Mutating a nanobody against a Bdellovibrionales site-specific DNA inversion stimulation factor

Target sequence (possibly one domain of the protein): MGPSQNSADKDLSHYSCSDHLFVADITETSLEEIIYCKLEYLFKNSVLDDVENLFDILKEQMERPLIELALKKHKGNQLKAAHLLGFSRNTLKKKITDYQICIKKHTRFISQ

Starting nanobody: EVQLVESGGGLVQAGGSLRLSCVASGIDFNTLLIAWYRQPPGNERDWVATISITHKSYADSVKGRFTVSRDNAKNTLYLQMNSLEPEDTATYYCWDILGVIWGQGTLVTVSS

Modelled complex:
């Protein structure tokens, strides 16, 4: 009897998300649950119907911090960061430009 | 605490121009999805424009006359309004869509 949660049986609506406050223990809460709860809050409380290209906008909200953290982990080494993320170096370079990510800050302890 | 503060409103003649500013504090402005809304006297708030890291969109009523932009070094969002019409008279708000945070508003009055 192995520990298993079969992802095919997942029902995202079972996550318990509060209407006003979501507090998560990030060591015990899955990334998926954290994302679901934030998105559920936005769908309830924001004017998302007025937002064009919502998927692309949310994608950039995920991609930018992911790229910044990969660069931080590898101290600005773009080749190693690209390898970690599954991008070509050229793809990563284009995303750094598009997202206006400052490379110099990842060789020093400055993040905002 | 995240705060959004609008400024730059005032009285302007029809056909004139104004530039509104929205200054963010308490968060890295680069990650914000910001919309400009306006509330004409006695009416409900209307969407004007949205800006993210890589996307801009505009309501049909302002396309070609209004331009949204950002200056990440100053943590400031701009709404450049040209060819103003009396129908543009409203209190203008910036809104952090993903954080569900409103600014206090800045009044624009366009006289005929």
């Amino acid at each position: 009897m192995g520990p298993s949660q079969n992802s095919a049986d997942k029902d995202l609506s079972h996550y318990s998300c509060s209407d006003h406050l979501f507090v998560a223990d990030i060591t015990e809460t899955s990334l998926e649950e954290i994302i679901y709860c934030k998105l559920e809050y936005l769908f309830k409380n924001s004017v998302l119907d007025d937002v064009e290209n919502l998927f692309d906008i949310l994608k950039e909200q995920m991609e930018r911090p992911l790229i910044e953290l990969a660069l931080k982990k590898h101290k600005g080494n773009q080749l190693k960061a690209a390898h970690l993320l599954g991008f070509s170096r050229n793809t990563l370079k284009k995303k750094i430009t598009d997202y206006q990510i400052c490379i110099k800050k990842h060789t020093r302890f400055i993040s905002q | 605490e995240v705060q959004l503060v609008e400024s730059g409103g005032g009285l302007v003649q029809a056909g004139g121009s104004l530039r509104l500013s929205c200054v963010a504090s308490g968060i890295d402005f680069n990650t914000l999805l910001i919309a400009w809304y306006r509330q004409p006297p006695g009416n409900e708030r209307d969407w004007v424009a949205t800006i993210s890291i890589t996307h801009k969109s505009y309501a049909d009523s302002v396309k070609g006359r209004f331009t949204v932009s950002r200056d990440n070094a100053k943590n400031t969002l701009y709404l450049q309004m040209n060819s103003l019409e009396p129908e543009d008279t409203a209190t203008y708000y910036c809104w952090d869509i993903l954080g569900v945070i409103w600014g206090q508003g800045t009044l624009v009055t366009v006289s005929s």

The site was mostly helical, running from target Lys38 to Gln61 and extending to Arg64 and Asp98 through Gln100. The nanobody met it with all three CDRs and some framework. Numbering is sequential along each chain, not by an antibody scheme. Nothing was made or assayed; all structures and outcomes were computed. Each round mutated the template, the best design up to that point.

1. Valine in place of Leu33 and leucine in place of Ile97 were predicted to stabilize the complex. In CDR1, Val33 kept the contact with target Ile57 and added Gln61. In CDR3, Leu97 traded a backbone hydrogen bond to target Ser46 and contact with Val51 for contact with Val47. The pair became the template.

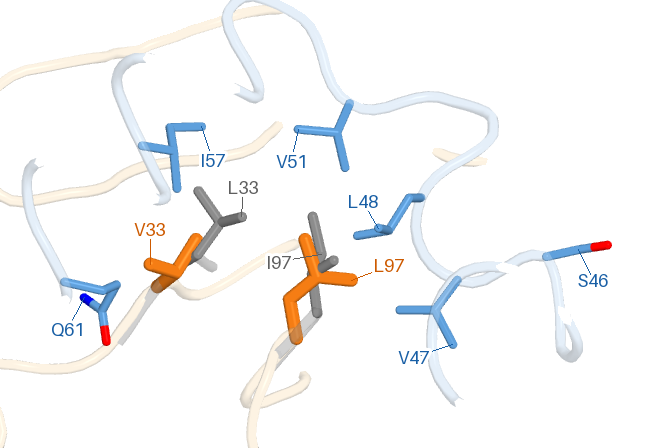
Leu97 and Val33 near target Val47, Ile57 and Gln61, with old side chains gray, new ones orange and target residues blue. Only one of the repeated predictions is pictured each time, with dashes for its possible hydrogen bonds; some don't hold up in repeat predictions, and the text doesn't count them.

2. Proline in place of Asp28, serine in place of Thr31 and leucine in place of Ile53 left predicted affinity about the same. Position 28 stayed off the target, while positions 31 and 53 kept their backbone hydrogen bonds to target Gln61 and Glu60, bonds that need no particular side chain. The template stood.

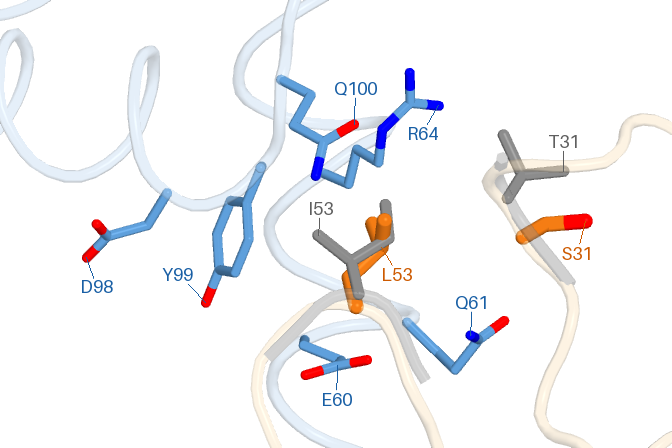
Leu53 and Ser31 with target Glu60, Gln61 and Tyr99.

3. Alanine in place of Phe29 and leucine in place of Ile53 made no appreciable predicted difference and were not kept. Neither residue at 29 held a target contact, and Leu53 in CDR2 lay against target Tyr99 as isoleucine had.

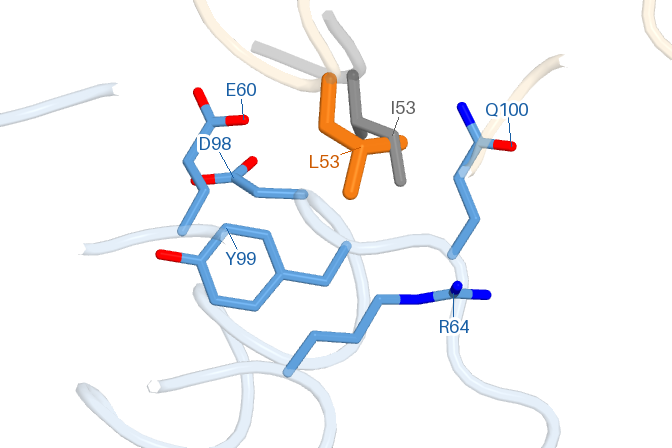
Leu53 with target Glu60 and Tyr99.

4. With valine in place of Thr31, threonine in place of both Ile53 and His55, and aspartate in place of Leu98, predicted affinity decreased. The nanobody could not be placed reliably, leaving the cause open. Aspartate may have been costly where leucine had lain against target Gln61. All four were dropped.

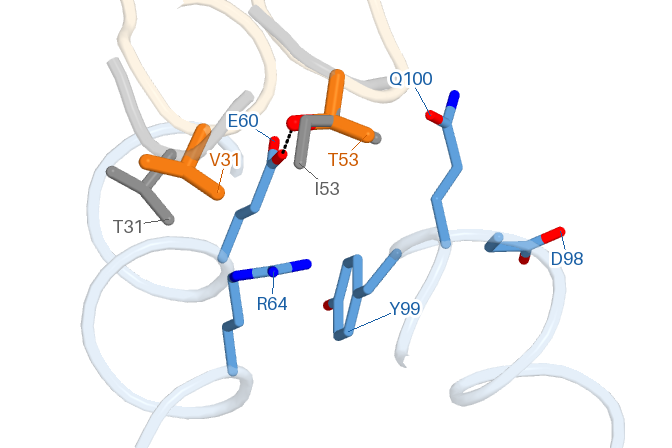
Thr53 and Val31 with target Glu60, Arg64 and Tyr99.

5. Glutamate in place of Val33 and arginine in place of His55 were predicted to destabilize the complex greatly and were discarded. No dependable binding geometry emerged. Val33 had covered target Ile57, so a carboxylate there would plausibly be stranded against hydrocarbon, though the arginine could also have contributed.

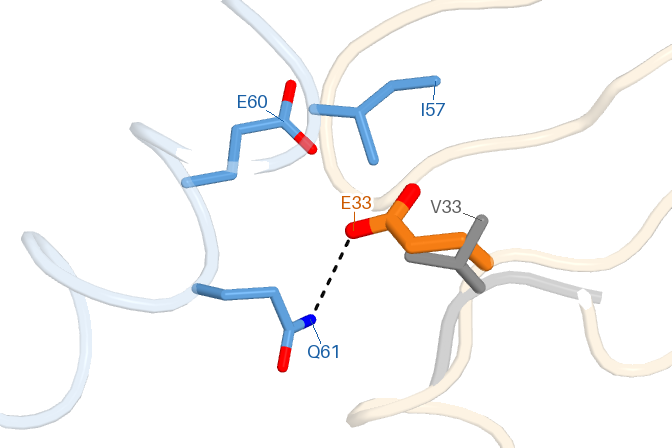
Glu33 with target Ile57, Glu60 and Gln61.

6. Phenylalanine in place of Tyr58 and isoleucine in place of Leu97 were neutral in the prediction, and the template stayed. Tyr58 had only grazed target Glu52. Ile97 regained its original contacts with target Ser46 and Val51, suggesting that either isomer served here and that Val33 had mattered more in round 1.

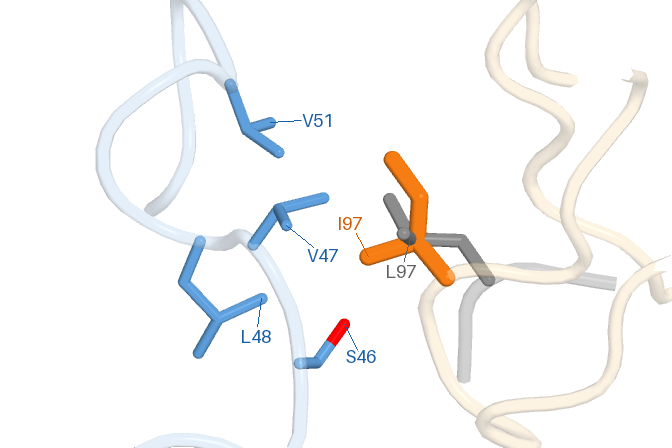
Ile97 with target Ser46, Val47 and Val51.

7. Proline in place of Asp28, serine in place of Thr31, leucine in place of Ile53 and isoleucine in place of Leu98 left predicted affinity essentially unchanged. These positions kept their contacts, with Ile98 retaining leucine's backbone hydrogen bond to target Lys38 and its contact with Gln61. None was adopted.

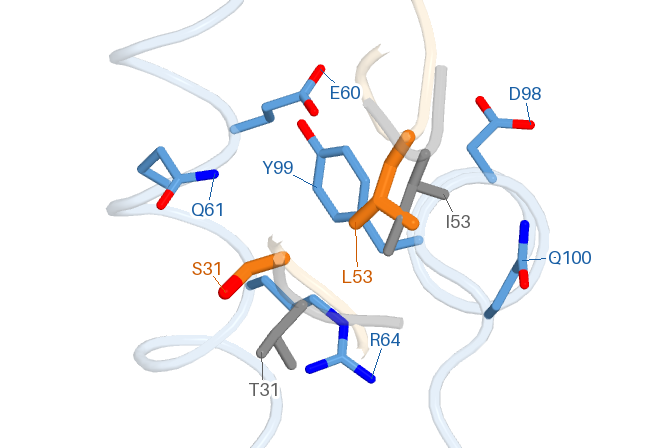
Leu53 and Ser31 beside target Glu60, Gln61 and Tyr99.

8. Aspartate in place of Asn30, histidine in place of Val33 and valine in place of Leu97 were predicted to destabilize the complex and were set aside. The modelled placement was too uncertain to show contacts. A bulkier, polar ring may have suited target Ile57 less well than valine, but no mutation was isolated.

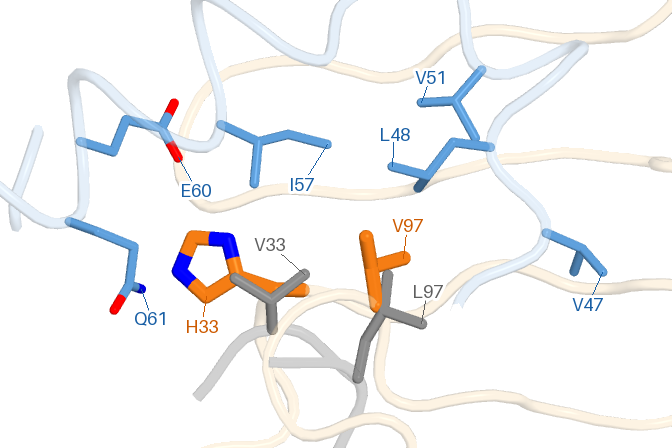
His33 and Val97 with target Val47, Ile57 and Gln61.

9. Leucine in place of Ile53, valine in place of His55 and methionine in place of Leu98 increased predicted affinity. Leu53 added target Arg64 and Gln100 to its contacts. Val55 touched target Ile57 as well as Asp56, and the long, flexible Met98 reached target Leu42 and Leu58. Since Leu53 had appeared in three neutral rounds, the wider hydrophobic contact at 55 and 98 seemed the likelier cause. This became the template.

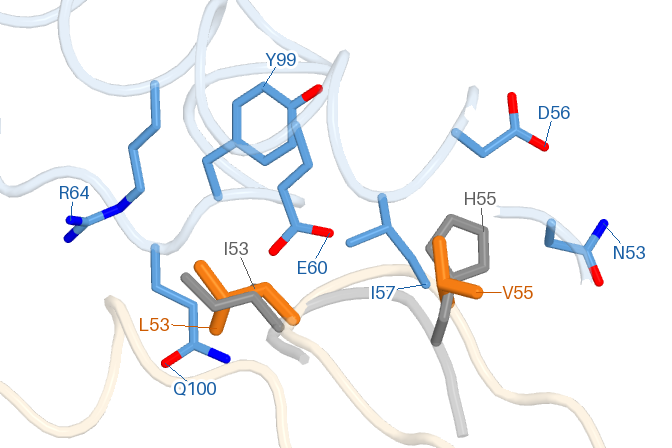
Leu53 and Val55 with target Asp56, Ile57, Arg64 and Tyr99.

10. Valine in place of Leu53, aspartate in place of Trp95 and tyrosine in place of Leu97 sharply decreased predicted affinity. Val53 preserved leucine's contacts, and Tyr97 shifted toward target Leu54 and Ile57. Asp95 lost tryptophan's hydrogen bond to target Ser46 and its cover of Val47, probably a substantial part of the cost. The template was retained.

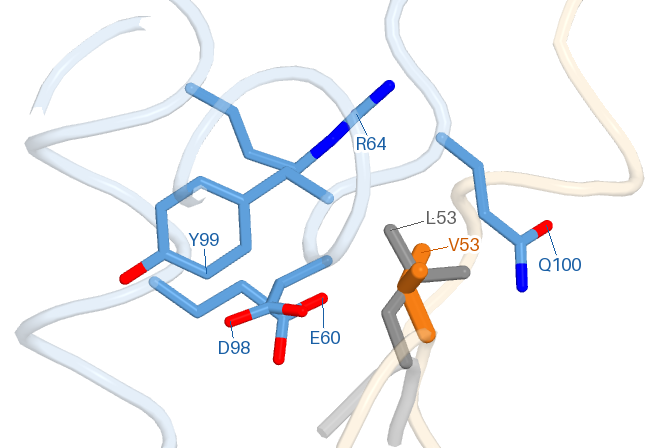
Val53 with target Glu60, Arg64 and Tyr99.

11. Predicted affinity decreased with asparagine in place of Thr31 and threonine in place of Val55, so neither was kept. Asn31 maintained the backbone bond to target Gln61. Thr55, with a hydroxyl replacing one of valine's methyls, lost target Asp56 and only skimmed Ile57, suggesting that nonpolar contact there was useful.

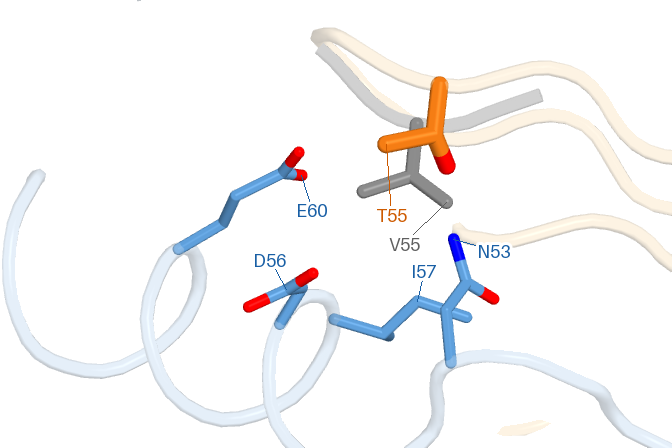
Thr55 with target Asp56, Ile57 and Glu60.

12. Serine in place of Asp28, lysine in place of Ser52 and valine in place of Leu53 were predicted to destabilize the complex severely and were rejected. No trustworthy arrangement was found. Ser52 had hydrogen-bonded to target Glu60, and lysine, despite its complementary charge, may have been too long for that space.

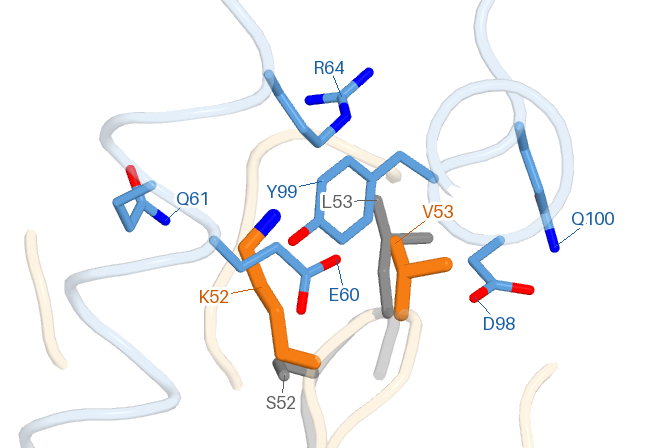
Val53 and Lys52 with target Glu60, Gln61 and Tyr99.

13. Aspartate in place of Asn30 and phenylalanine in place of Leu97 lowered predicted affinity. Asp30 lost asparagine's faint contacts with target Arg64 and Gln100. Phe97 added target Leu54, but hydrogen bonds from binder positions 95 and 97 to target Ser46 disappeared. The larger ring may have displaced CDR3. The template stood.

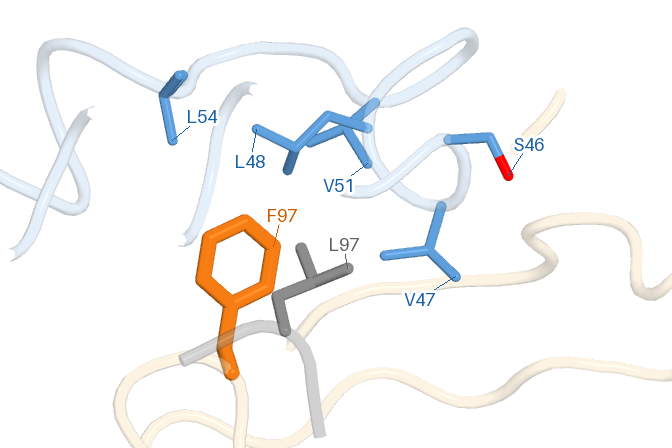
Phe97 with target Ser46, Leu48, Val51 and Leu54.

14. Serine in place of Asn30, asparagine in place of Thr31, arginine in place of Gly99 and glutamine in place of Val100 were predicted to stabilize the complex. Ser30 hydrogen-bonded to target Arg64, and Asn31 added a side-chain bond to target Gln61. Arg99 only brushed target Tyr41. The binder's Gln100 kept valine's contact with Tyr41 while bonding to target Asn45 and the Leu42 backbone. These new hydrogen bonds apparently outweighed the loss of two to target Ser46, and all four mutations entered the template.

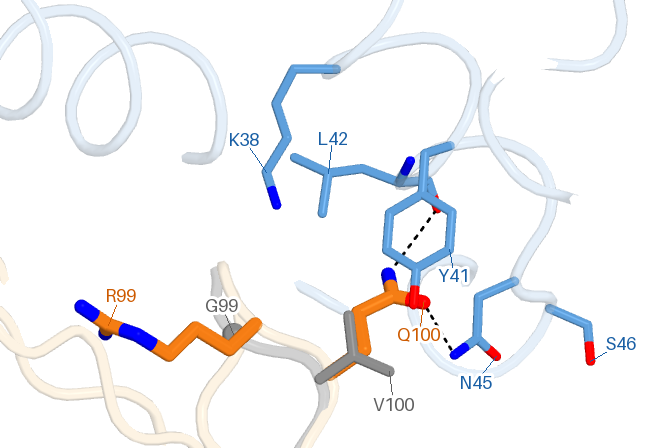
Binder Gln100 and Arg99 with target Tyr41, Leu42 and Asn45.

15. Phenylalanine in place of Val55 and asparagine in place of Ser57 decreased predicted affinity and were dropped. Phe55 added contact with target Asn53, and Asn57 hydrogen-bonded to target Glu52 and Asn53, which serine had scarcely reached. These gains did not explain the result, although binder Trp47 lost target Val51 and binder Gln100 lost its bond to target Leu42.

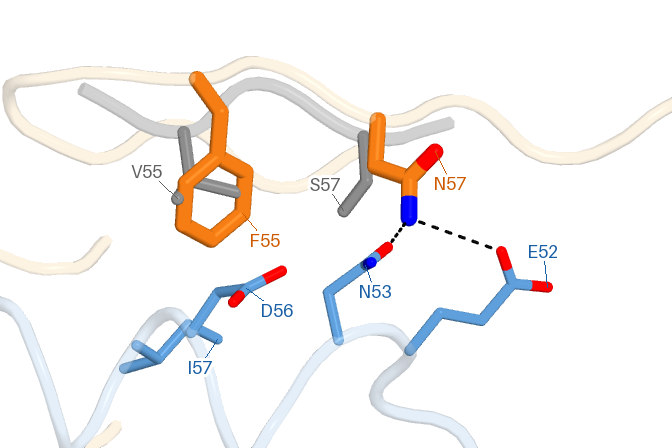
Phe55 and Asn57 with target Glu52, Asn53, Asp56 and Ile57.

16. With aspartate in place of Thr50 and alanine in place of both Ser52 and Val55, predicted affinity fell steeply. Asp50 gained a hydrogen bond to target Asn53 but put a charge where threonine had bordered target Val51 and Ile57. Ala52 lacked the hydroxyl that had bonded to target Glu60, and the shorter Ala55 lost Ile57. Each could have contributed, and none was kept.

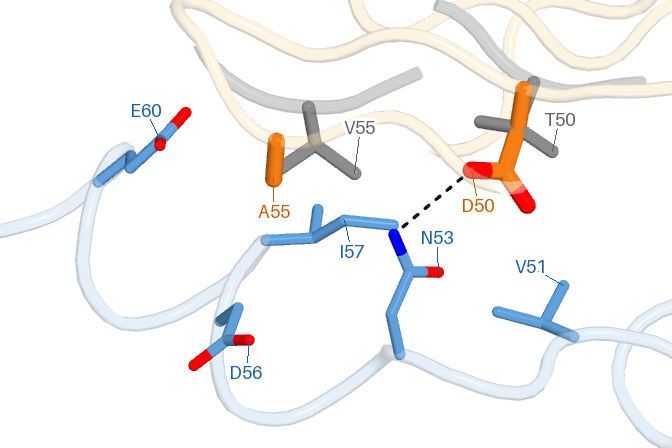
Ala55 and Asp50 with target Asn53, Asp56, Ile57 and Glu60.

17. Asparagine in place of Leu53, leucine in place of Met98 and lysine in place of Gln100 were predicted to destabilize the complex strongly. Asn53 gained hydrogen bonds to target Glu60 and Gln100, but Leu98 fell short of target Leu58, and Lys100 lost the bonds to target Leu42 and Asn45. The CDR3 losses plausibly dominated. The template was unchanged.

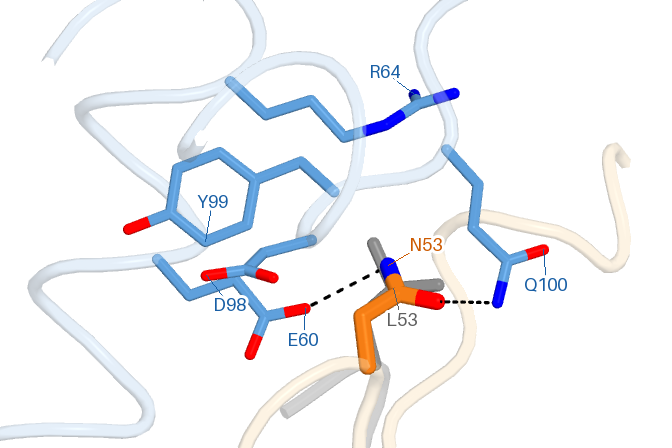
Binder Asn53 with target Glu60, Tyr99 and Gln100.

18. Serine in place of Thr54 and proline in place of Leu97 brought a large decrease in predicted affinity and were not adopted. Ser54 kept both hydrogen bonds to target Glu60 but, lacking threonine's methyl, lost target Asp98 and Tyr99. Pro97 had only a glancing contact with target Leu48, which leucine had covered, and may also have distorted CDR3.

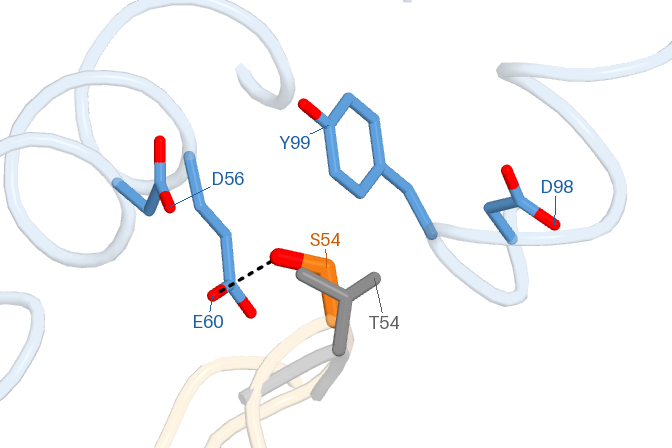
Ser54 with target Glu60, Asp98 and Tyr99.

The best design came from round 14 and combined the mutations of rounds 1, 9 and 14. Its predicted affinity was far above that of the starting nanobody, with moderate confidence in the modelled interface.

Final nanobody: EVQLVESGGGLVQAGGSLRLSCVASGIDFSNLVIAWYRQPPGNERDWVATISLTVKSYADSVKGRFTVSRDNAKNTLYLQMNSLEPEDTATYYCWDLMRQIWGQGTLVTVSS

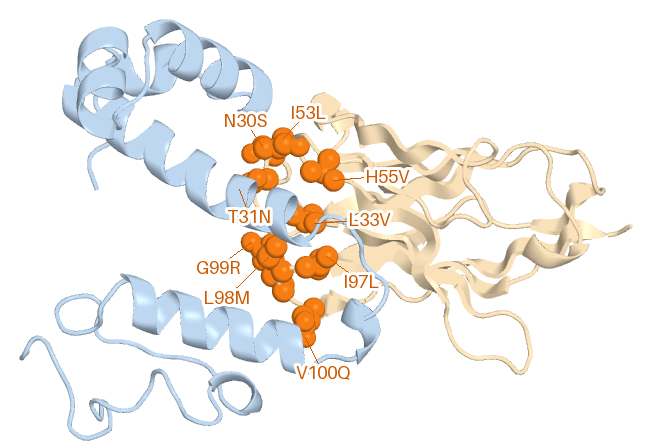
The final complex, with the target pale blue, the binder pale orange and side chains that differ from the start as orange spheres.

Although mutations were always tried in groups, the predictions favored a recognizable pattern. Target Ile57 was best met by compact nonpolar valines at binder positions 33 and 55. Target Glu60 was held by small hydroxyl residues, Ser52 and Thr54, and by the CDR2 backbone, with leucine or isoleucine at 53 against target Tyr99. In CDR3, the predictions favored Trp95 and leucine or isoleucine at 97 over the target's Val47 and Leu48 region, and Met98 reaching target Leu58. Neutral hydrogen-bonding side chains at 30, 31 and 100 suited target Arg64, Gln61 and Asn45.

The predictions disfavored designs that put charge at binder positions 33, 50, 52, 55, 95 or 98, an aromatic ring or proline at 97, or shorter side chains at 54 and 55. Extra hydrogen bonds did not ensure higher predicted affinity when established contacts were lost.